# Side-chain substitutions in a minibinder against a toxin

Target toxin, possibly a single domain of it: MGIRWTASAAKHGVDREDALNAILHQIYHVEQFDEPRVDPGTRPDLFIGPARDGLRILEVMAVITPPSDLLIFHVMEARQKILDIAERETEK

Starting binder: SKNAREEFLKILKSIGKSLDKFMEEVGDISPEDMDELIKEIVKILEDGTIEDFYEFLEEFKKRLLNQ

This is the structural model for those sequences.
């Protein structure tokens, strides 16, 4: 599988292991996420899930390139605005 | 294509479920073994295959249960 990381994914000091845990145990997943008004031709996916400690909730943004490539470019503790969007999109 | 994308997302969820089942089967794991487990999984997800992942988990489980 081709999971890759940009330099910007490390900006907020979240370990790769925690970012992967959040994706593998995702609470919410929003396809082609747009916040706010990202270019519609290159919209990433949003994953909301726990870090390994089960206490921190993370937001992870990545570009999926089929069949098995995932470019993770954004990882941080989830912001409330992003959580609100993810909950709304999941309830639809 | 949407089908290939959906298959990839399904594989990611399957990996998560397989890890949960593994953790239930092996019980308590030392911090050293947990650190090795997670680091190897990261390497496999970066550069390996889904078959490499399942093979690794089975071999790691055998090691833990033989201790």
């Amino acid at each position: 599988m081709g999971i890759r990381w940009t330099a910007s994914a490390a900006k907020h000091g979240v370990d790769r292991e925690d970012a992967l845990n959040a994706i593998l145990h995702q609470i919410y997943h929003v396809e082609q996420f747009d916040e706010p008004r990202v270019d519609p031709g290159t919209r990433p996916d949003l994953f909301i899930g726990p870090a390994r400690d089960g206490l921190r909730i993370l937001e992870v943004m990545a570009v999926i390139t089929p069949p098995s490539d995932l470019l993770i470019f954004h990882v941080m503790e989830a912001r409330q605005k992003i959580l609100d969007i993810a909950e709304r999109e999941t309830e639809k | 294509s949407k089908n290939a994308r959906e298959e990839f997302l399904k594989i990611l969820k399957s990996i998560g479920k397989s890890l949960d089942k593994f953790m239930e089967e092996v019980g308590d794991i030392s911090p050293e073994d947990m650190d090795e487990l997670i680091k190897e999984i990261v390497k496999i997800l970066e550069d390996g295959t889904i078959e490499d992942f399942y093979e690794f988990l089975e071999e790691f489980k055998k090691r833990l249960l033989n201790q």

All structures and binding effects described here, however plausible, were computed rather than measured.

## 1. Phe8Ser and Leu45Ser

At first pass, Phe8Ser with Leu45Ser was predicted to hurt binding severely. In binder helix 1, Phe8 had rested against target Ile64 and the stretch from Pro67 to Leu70. In helix 2, Leu45 had contacted target Met1, Ile3 and Leu20, and shared a backbone hydrogen bond with Ile3. With both replaced, the binder could not be placed reliably. Small, polar serines probably removed needed hydrophobic surface, although neither substitution was isolated.

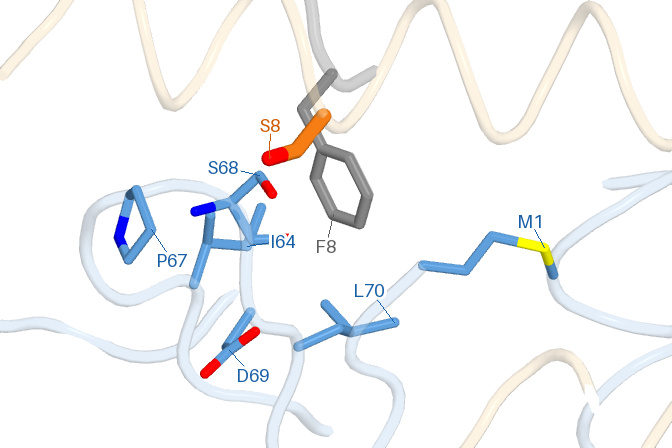
Phe8Ser, with the old side chain in gray, the new one in orange, and target Met1, Ile64 and Pro67 to Leu70 in blue. Throughout, dashed lines are the polar contacts of just the one model drawn; a bond that most other predictions lack is treated as absent in the text.

## 2. Leu9Lys

The predicted effect of Leu9Lys was strongly unfavorable for binding. From helix 1, the leucine had lain against target His29, Phe47 and Ile64. Lysine kept His29 and formed a salt bridge with target Glu31, but left both hydrophobic partners. The new ion pair was apparently poor compensation for putting a charge beside a nonpolar patch.

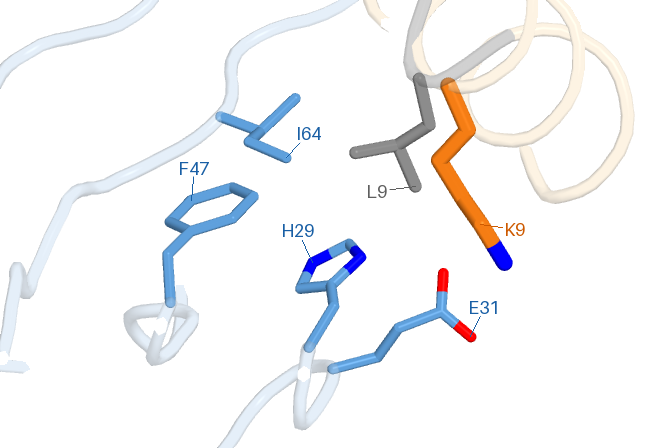
Leu9Lys beside target His29, Glu31, Phe47 and Ile64.

## 3. Phe8Met and Lys13Arg

With Phe8Met and Lys13Arg, both in helix 1, the binder was predicted to grip the target less well. Methionine reached the same target residues as phenylalanine, while arginine only grazed target Gln26, against which lysine had rested. Binder Ile15 also lost target Met1, and binder Val42 lost target Leu20. This candidate alone could not show which substitution was responsible.

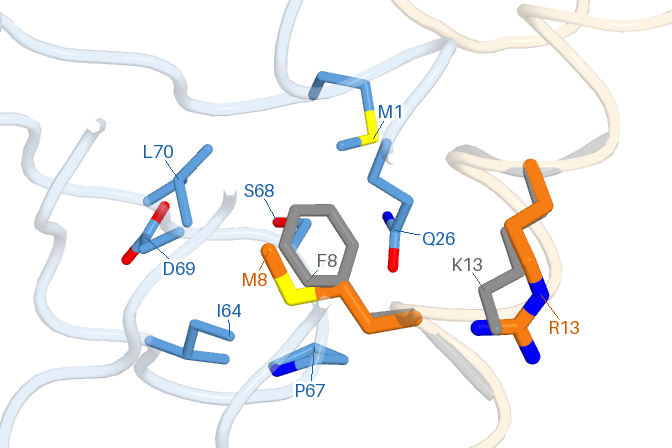
Phe8Met and Lys13Arg with target Met1, Gln26, Ile64 and Pro67 to Leu70.

## 4. Ile44Tyr and Glu46Asp

The computed effect of Ile44Tyr and Glu46Asp, judged against the working design, was a large reduction in binding. In helix 2, Glu46 had made a backbone hydrogen bond with target Arg4, a hydrogen bond with Trp5 and a salt bridge with Arg16. The shorter aspartate merely brushed target Met1 and Gly2. Binder Ile44 had been at the margin of target Met1, and tyrosine found no lasting partner. Contacts changed along both helices, suggesting a shifted fit that could not be assigned to either substitution.

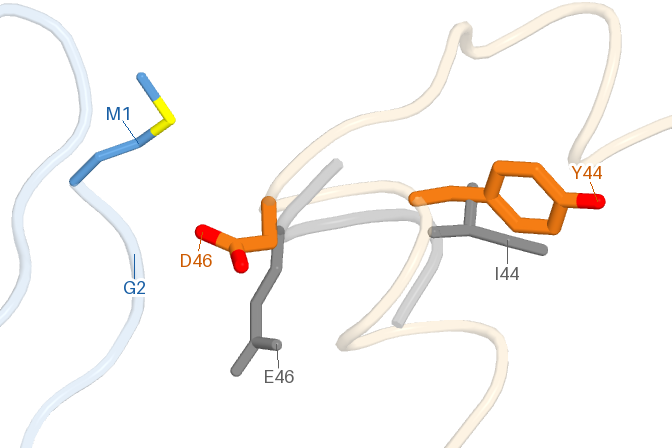
Glu46Asp and Ile44Tyr near target Met1 and Gly2, with the old binder superimposed on the new pose.

## 5. Leu12Thr and Leu45Pro

In the prediction, Leu12Thr with Leu45Pro seemed to hurt binding greatly. Leu12 in helix 1 had only skimmed target Ile23 and Leu24, whereas binder Leu45 had supplied both packing and a backbone hydrogen bond with target Ile3. No dependable bound arrangement emerged. Proline lacks an amide hydrogen and tends to disrupt helices, making it a plausible cause, though threonine may have contributed. The starting sequence remained the working design.

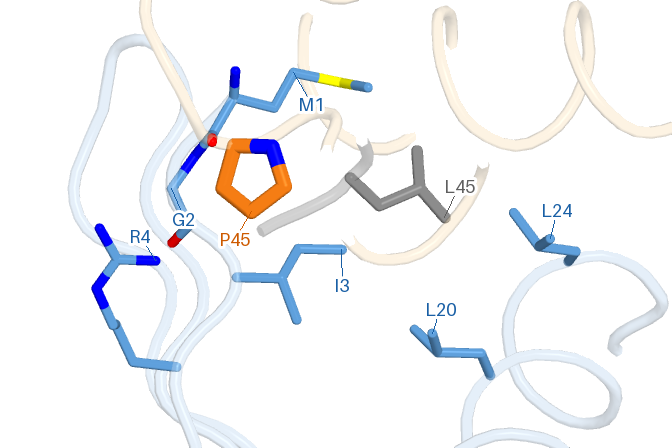
Leu45Pro laid onto the earlier design's pose, with target Met1 to Arg4, Leu20 and Leu24.

## 6. Arg5Lys

Arg5Lys had a favorable predicted effect on binding. Like arginine, lysine reached from helix 1 to lie against target Glu31 and Ile64 and form salt bridges with Glu31 and Asp45. Elsewhere, binder Leu12 gained target Leu24 and the backbone of binder Gly16 bonded to target His25, while binder Leu9 and Leu45 lost target Ile64 and Ile3, respectively. The local contacts did not explain the gain, but the slimmer cation may have let the helix settle differently. This candidate became the working design.

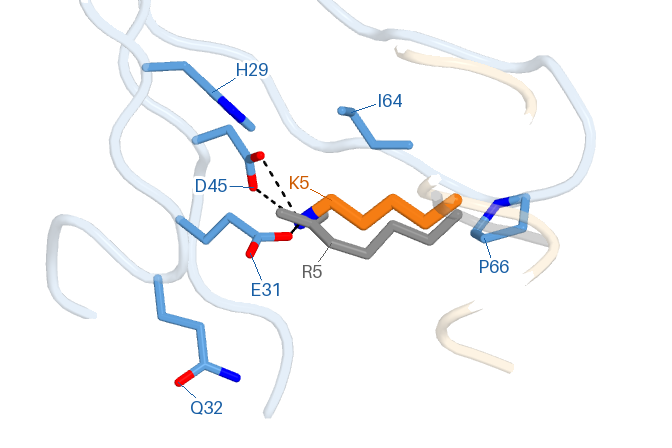
Arg5Lys among target His29, Glu31, Gln32, Asp45, Ile64 and Pro66.

## 7. Phe8Ala and Glu46Met

With Phe8Ala and Glu46Met, the modelled grip on the target was much weaker. Alanine retained target Ile64 and Ser68 but lost Met1, Pro67 and Leu70. Methionine lay against target Trp5 and Arg16 without the polar bonds that glutamate had made. Reduced bulk in one helix and altered chemistry in the other could each have mattered.

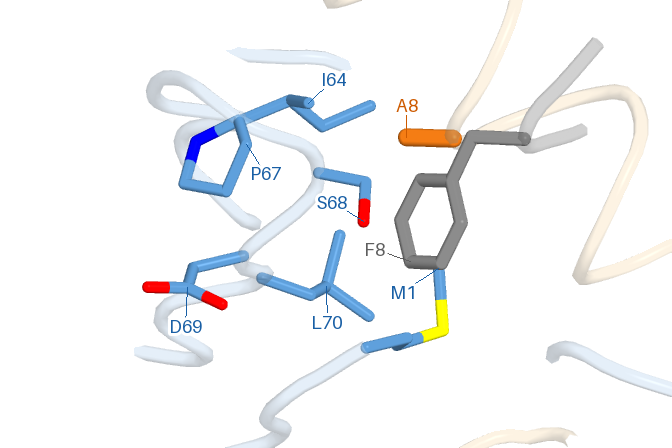
Phe8Ala facing target Met1, Ile64 and Pro67 to Leu70.

## 8. Phe8Met and Asp47Glu

Relative to the working design, Phe8Met with Asp47Glu reduced predicted binding. Methionine kept most of the ring's partners, exchanging target Met1 for Asp69. At the end of helix 2, Asp47 had formed a salt bridge with target Arg4, whereas glutamate made only glancing contact with target Met1. Conserving the charge did not conserve the ion pair, although its share in the outcome was unresolved.

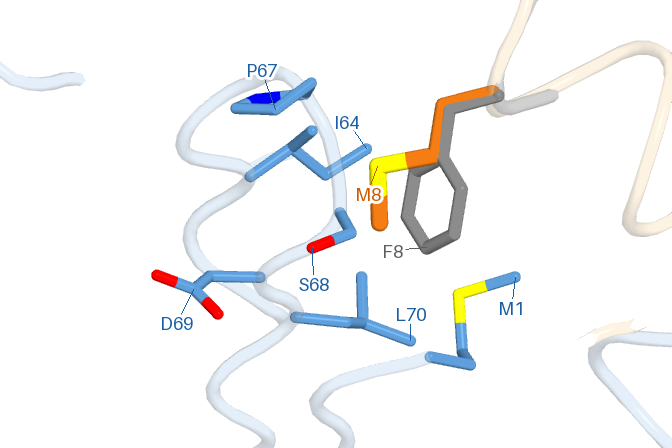
Phe8Met beside target Met1, Ile64 and Pro67 to Leu70.

## 9. Phe8Ile and Leu45Thr

Phe8Ile with Leu45Thr appeared to hurt computed binding badly. Of the phenylalanine's target partners, isoleucine retained only Ser68. Threonine preserved the backbone bond with target Ile3 and touched Met1 and Ile3, but lost Leu20. Both replacements branch close to the backbone and reach less far, so together they probably covered the target's nonpolar surface poorly.

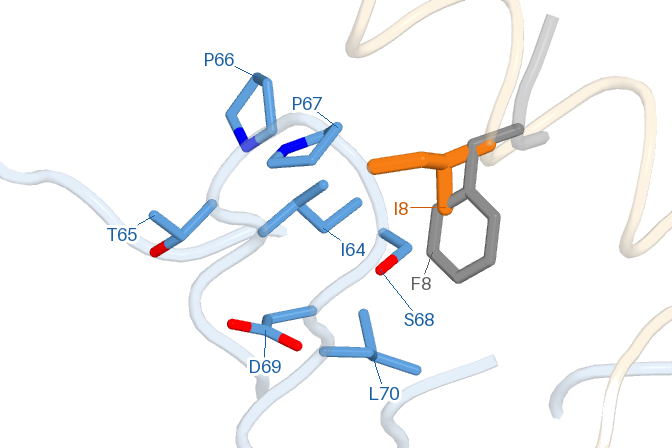
Phe8Ile alongside target residues Ile64 to Leu70.

## 10. Phe8Met

On its own, Phe8Met was predicted to be unfavorable for binding. Methionine again contacted target Ile64 and Pro67 to Leu70, but both it and binder Ile15 were out of contact with target Met1. This isolated a cost at position 8: a flexible hydrophobic chain seemed to fill the site less well than a broad, rigid ring. The working design still carried only Arg5Lys.

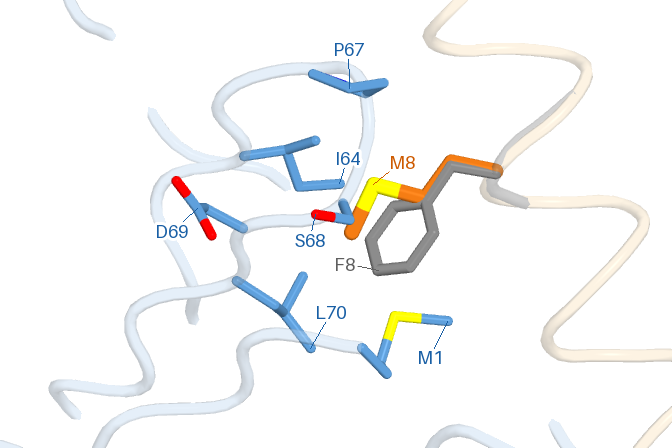
Phe8Met with target Met1, Ile64 and Pro67 to Leu70.

## 11. Ile38Met and Glu59Lys

With Ile38Met and Glu59Lys, the binder was expected to grip the target better. In helix 2, Ile38 had contacted target Glu17, and methionine extended to Arg52 as well. Binder Lys39, Val42 and Leu45 gained target Glu17, Arg16 and Ile3, respectively. Position 59, in helix 3, had no persistent target contact before or after. Longer reach at 38 was the more visible explanation, but an indirect effect of the charge reversal remained possible. Both substitutions entered the working design.

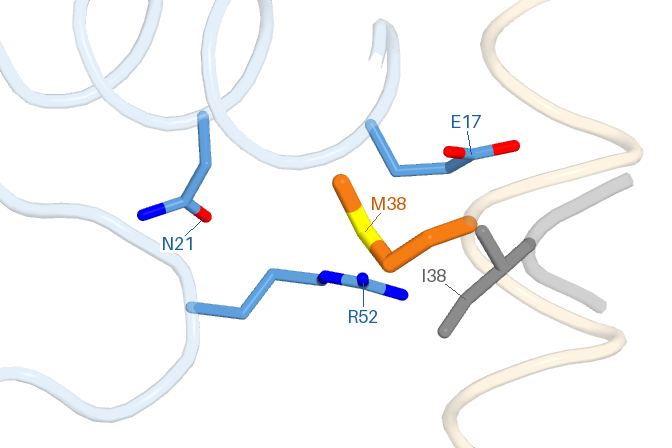
Ile38Met near target Glu17, Asn21 and Arg52.

## 12. Lys5Asn

The effect of Lys5Asn, compared with the working design, was a reduction in predicted binding. Asparagine still touched target Ile64 but lost the salt bridges with Glu31 and Asp45, and binder Phe8 lost target Pro67. A short, neutral amide apparently could not replace a long, positive side chain at this acidic patch.

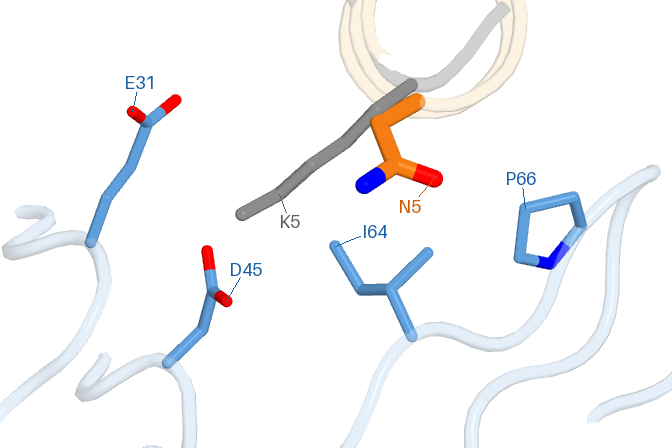
Lys5Asn facing target Glu31, Asp45, Ile64 and Pro66.

## 13. Lys13Arg

Lys13Arg seemed neutral for predicted binding. Lysine had rested on target Gln26, which arginine scarcely reached, and no other contacts changed. Close packing there appeared to matter little, which also pointed toward Phe8Met as the liability in candidate 3. The working design kept Lys13.

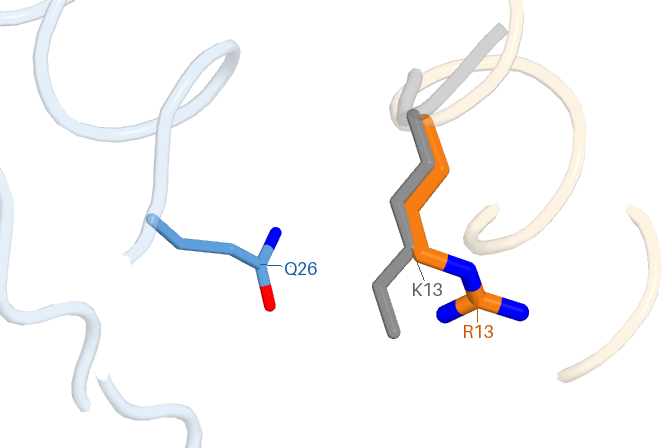
Lys13Arg next to target Gln26.

## 14. Leu9Lys and Lys39Arg

The modelled effect of Leu9Lys with Lys39Arg was unfavorable for binding. Lysine at 9 formed salt bridges with target Glu31 and Glu91, but again gave up Phe47 and Ile64. Binder Glu6 also came near the like charge of target Glu31. In helix 2, arginine at 39 largely lost the contact with target Glu17. Although the substitutions were not separated here, the result agreed with a preference for a nonpolar residue at 9.

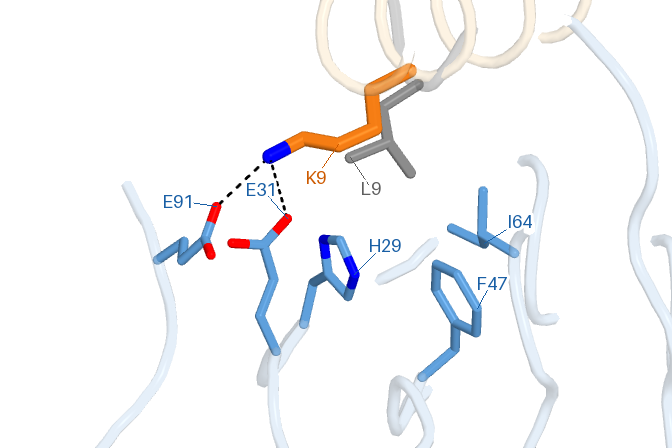
Leu9Lys among target His29, Glu31, Phe47, Ile64 and Glu91.

## 15. Met38Trp and Ile41Val

With Met38Trp and Ile41Val, both in helix 2, the predicted grip improved. Tryptophan kept target Glu17 and Arg52 and added Asn21 and Leu24. Binder Ile41 had hardly touched target Leu20, and valine made no consistent contact. A few contacts disappeared elsewhere, including that of binder Phe8 with target Ile64. The broad indole plausibly helped by covering more of the target helix, though its contribution was not isolated. Both substitutions were carried forward.

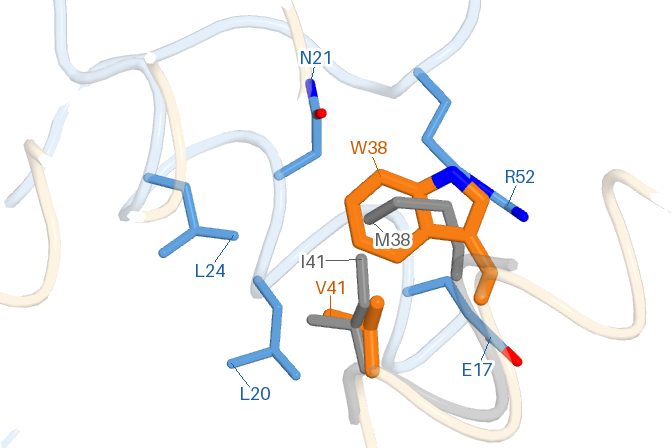
Met38Trp and Ile41Val with target Glu17, Leu20, Asn21, Leu24 and Arg52.

## 16. Leu9Phe and Asp20Pro

Judged against the working design, Leu9Phe with Asp20Pro lowered computed binding. Phenylalanine touched target His29 and Phe47, just as leucine had. Farther along helix 1, proline replaced the hydrogen bond between Asp20 and target His25 with simple packing, and binder Lys13 lost target Gln26. The missing bond, helix strain from proline or crowding by the ring could each have contributed.

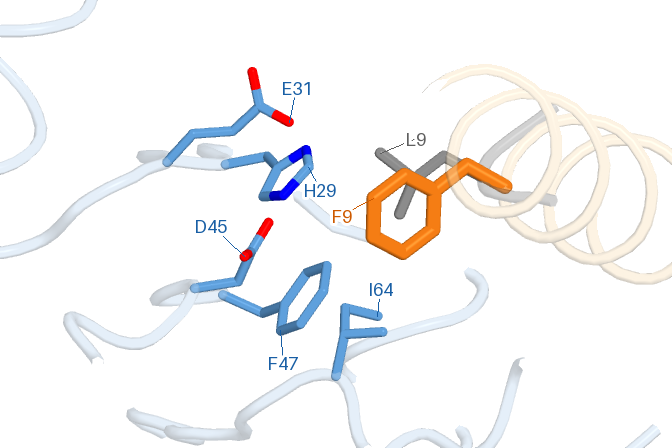
Leu9Phe beside target His29, Glu31, Asp45, Phe47 and Ile64.

## 17. Glu46Thr

Glu46Thr appeared to leave predicted binding about the same. Threonine gave up the hydrogen bond with target Trp5 and the salt bridge with Arg16, but kept the backbone bond with Arg4 and added a hydrogen bond to the backbone of Ile3. Binder Val42 also exchanged target Leu20 for Trp5. The new interactions may have offset the losses, so the salt bridge seemed dispensable. The working design retained Glu46.

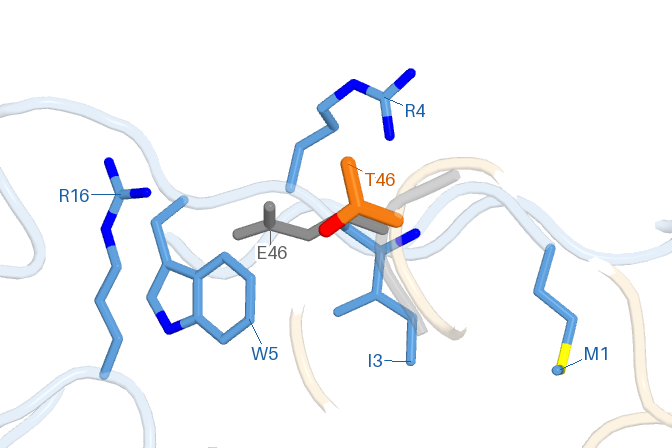
Glu46Thr near target Met1, Ile3, Arg4, Trp5 and Arg16.

## 18. Phe8Arg and Ile44Trp

Phe8Arg with Ile44Trp was computed to be unfavorable for binding. Arginine kept target Met1 and Ser68 but lost Pro67 and Leu70. Tryptophan formed a backbone hydrogen bond with target Met1, which isoleucine had only brushed, and binder Leu45 and Glu46 gained backbone bonds with target Gly2. These additions may have been outweighed by placing a charge in the phenylalanine's largely nonpolar site, although neither substitution was tested alone. Neither was kept.

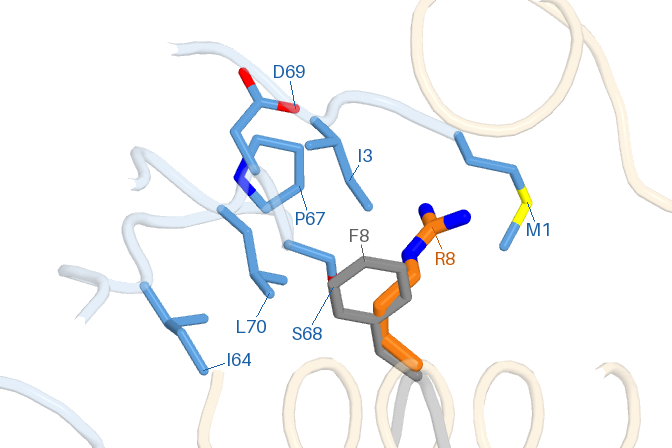
Phe8Arg facing target Met1, Ile3, Ile64 and Pro67 to Leu70.

## The final design and what the predictions favored

Candidate 15 was the best overall: SKNAKEEFLKILKSIGKSLDKFMEEVGDISPEDMDELWKEVVKILEDGTIEDFYEFLEKFKKRLLNQ

It differed from the start by Arg5Lys, Ile38Trp, Ile41Val and Glu59Lys. Its predicted binding was far better, and its interface was modelled with confidence.

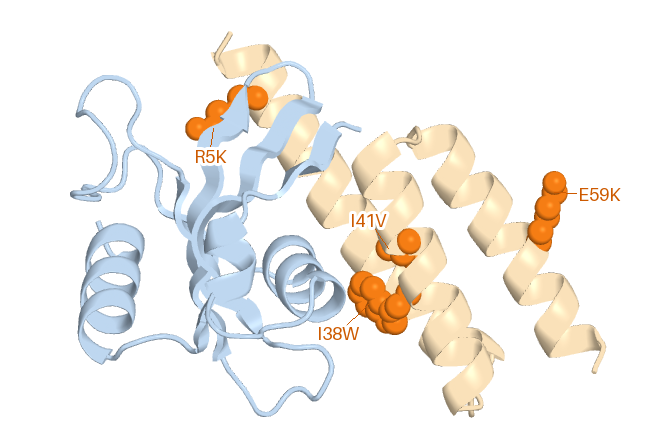
The final complex, with the target in pale blue, the binder in pale orange, and side chains that differ from the start as orange spheres.

On binder helix 1, the predictions favored lysine at 5 against target Glu31 and Asp45, phenylalanine at 8 against target Met1, Pro67, Ser68 and Leu70, and leucine at 9 against target His29 and Phe47. Single substitutions supported each preference, while position 13 accepted either lysine or arginine. Binder Leu12 and Ile15 covered target Leu24, and binder Gly16 and Asp20 hydrogen-bonded to target His25, though their separate contributions were untested.

On helix 2, the favored designs placed a large side chain at 38, with tryptophan spanning target Glu17, Asn21, Leu24 and Arg52. They kept leucine at 45 against target Met1, Ile3 and Leu20, and aspartate at 47 beside target Arg4. These preferences rested on paired substitutions and were therefore less certain. Position 46 accepted glutamate or threonine, both of which hydrogen-bonded to the target's N-terminal strand.

The predictions argued against replacing the ring at 8, putting lysine at 9 even when it gained salt bridges, and removing the positive charge at 5. With less certainty, they also disfavored small polar residues at 45 and proline in either contacting helix.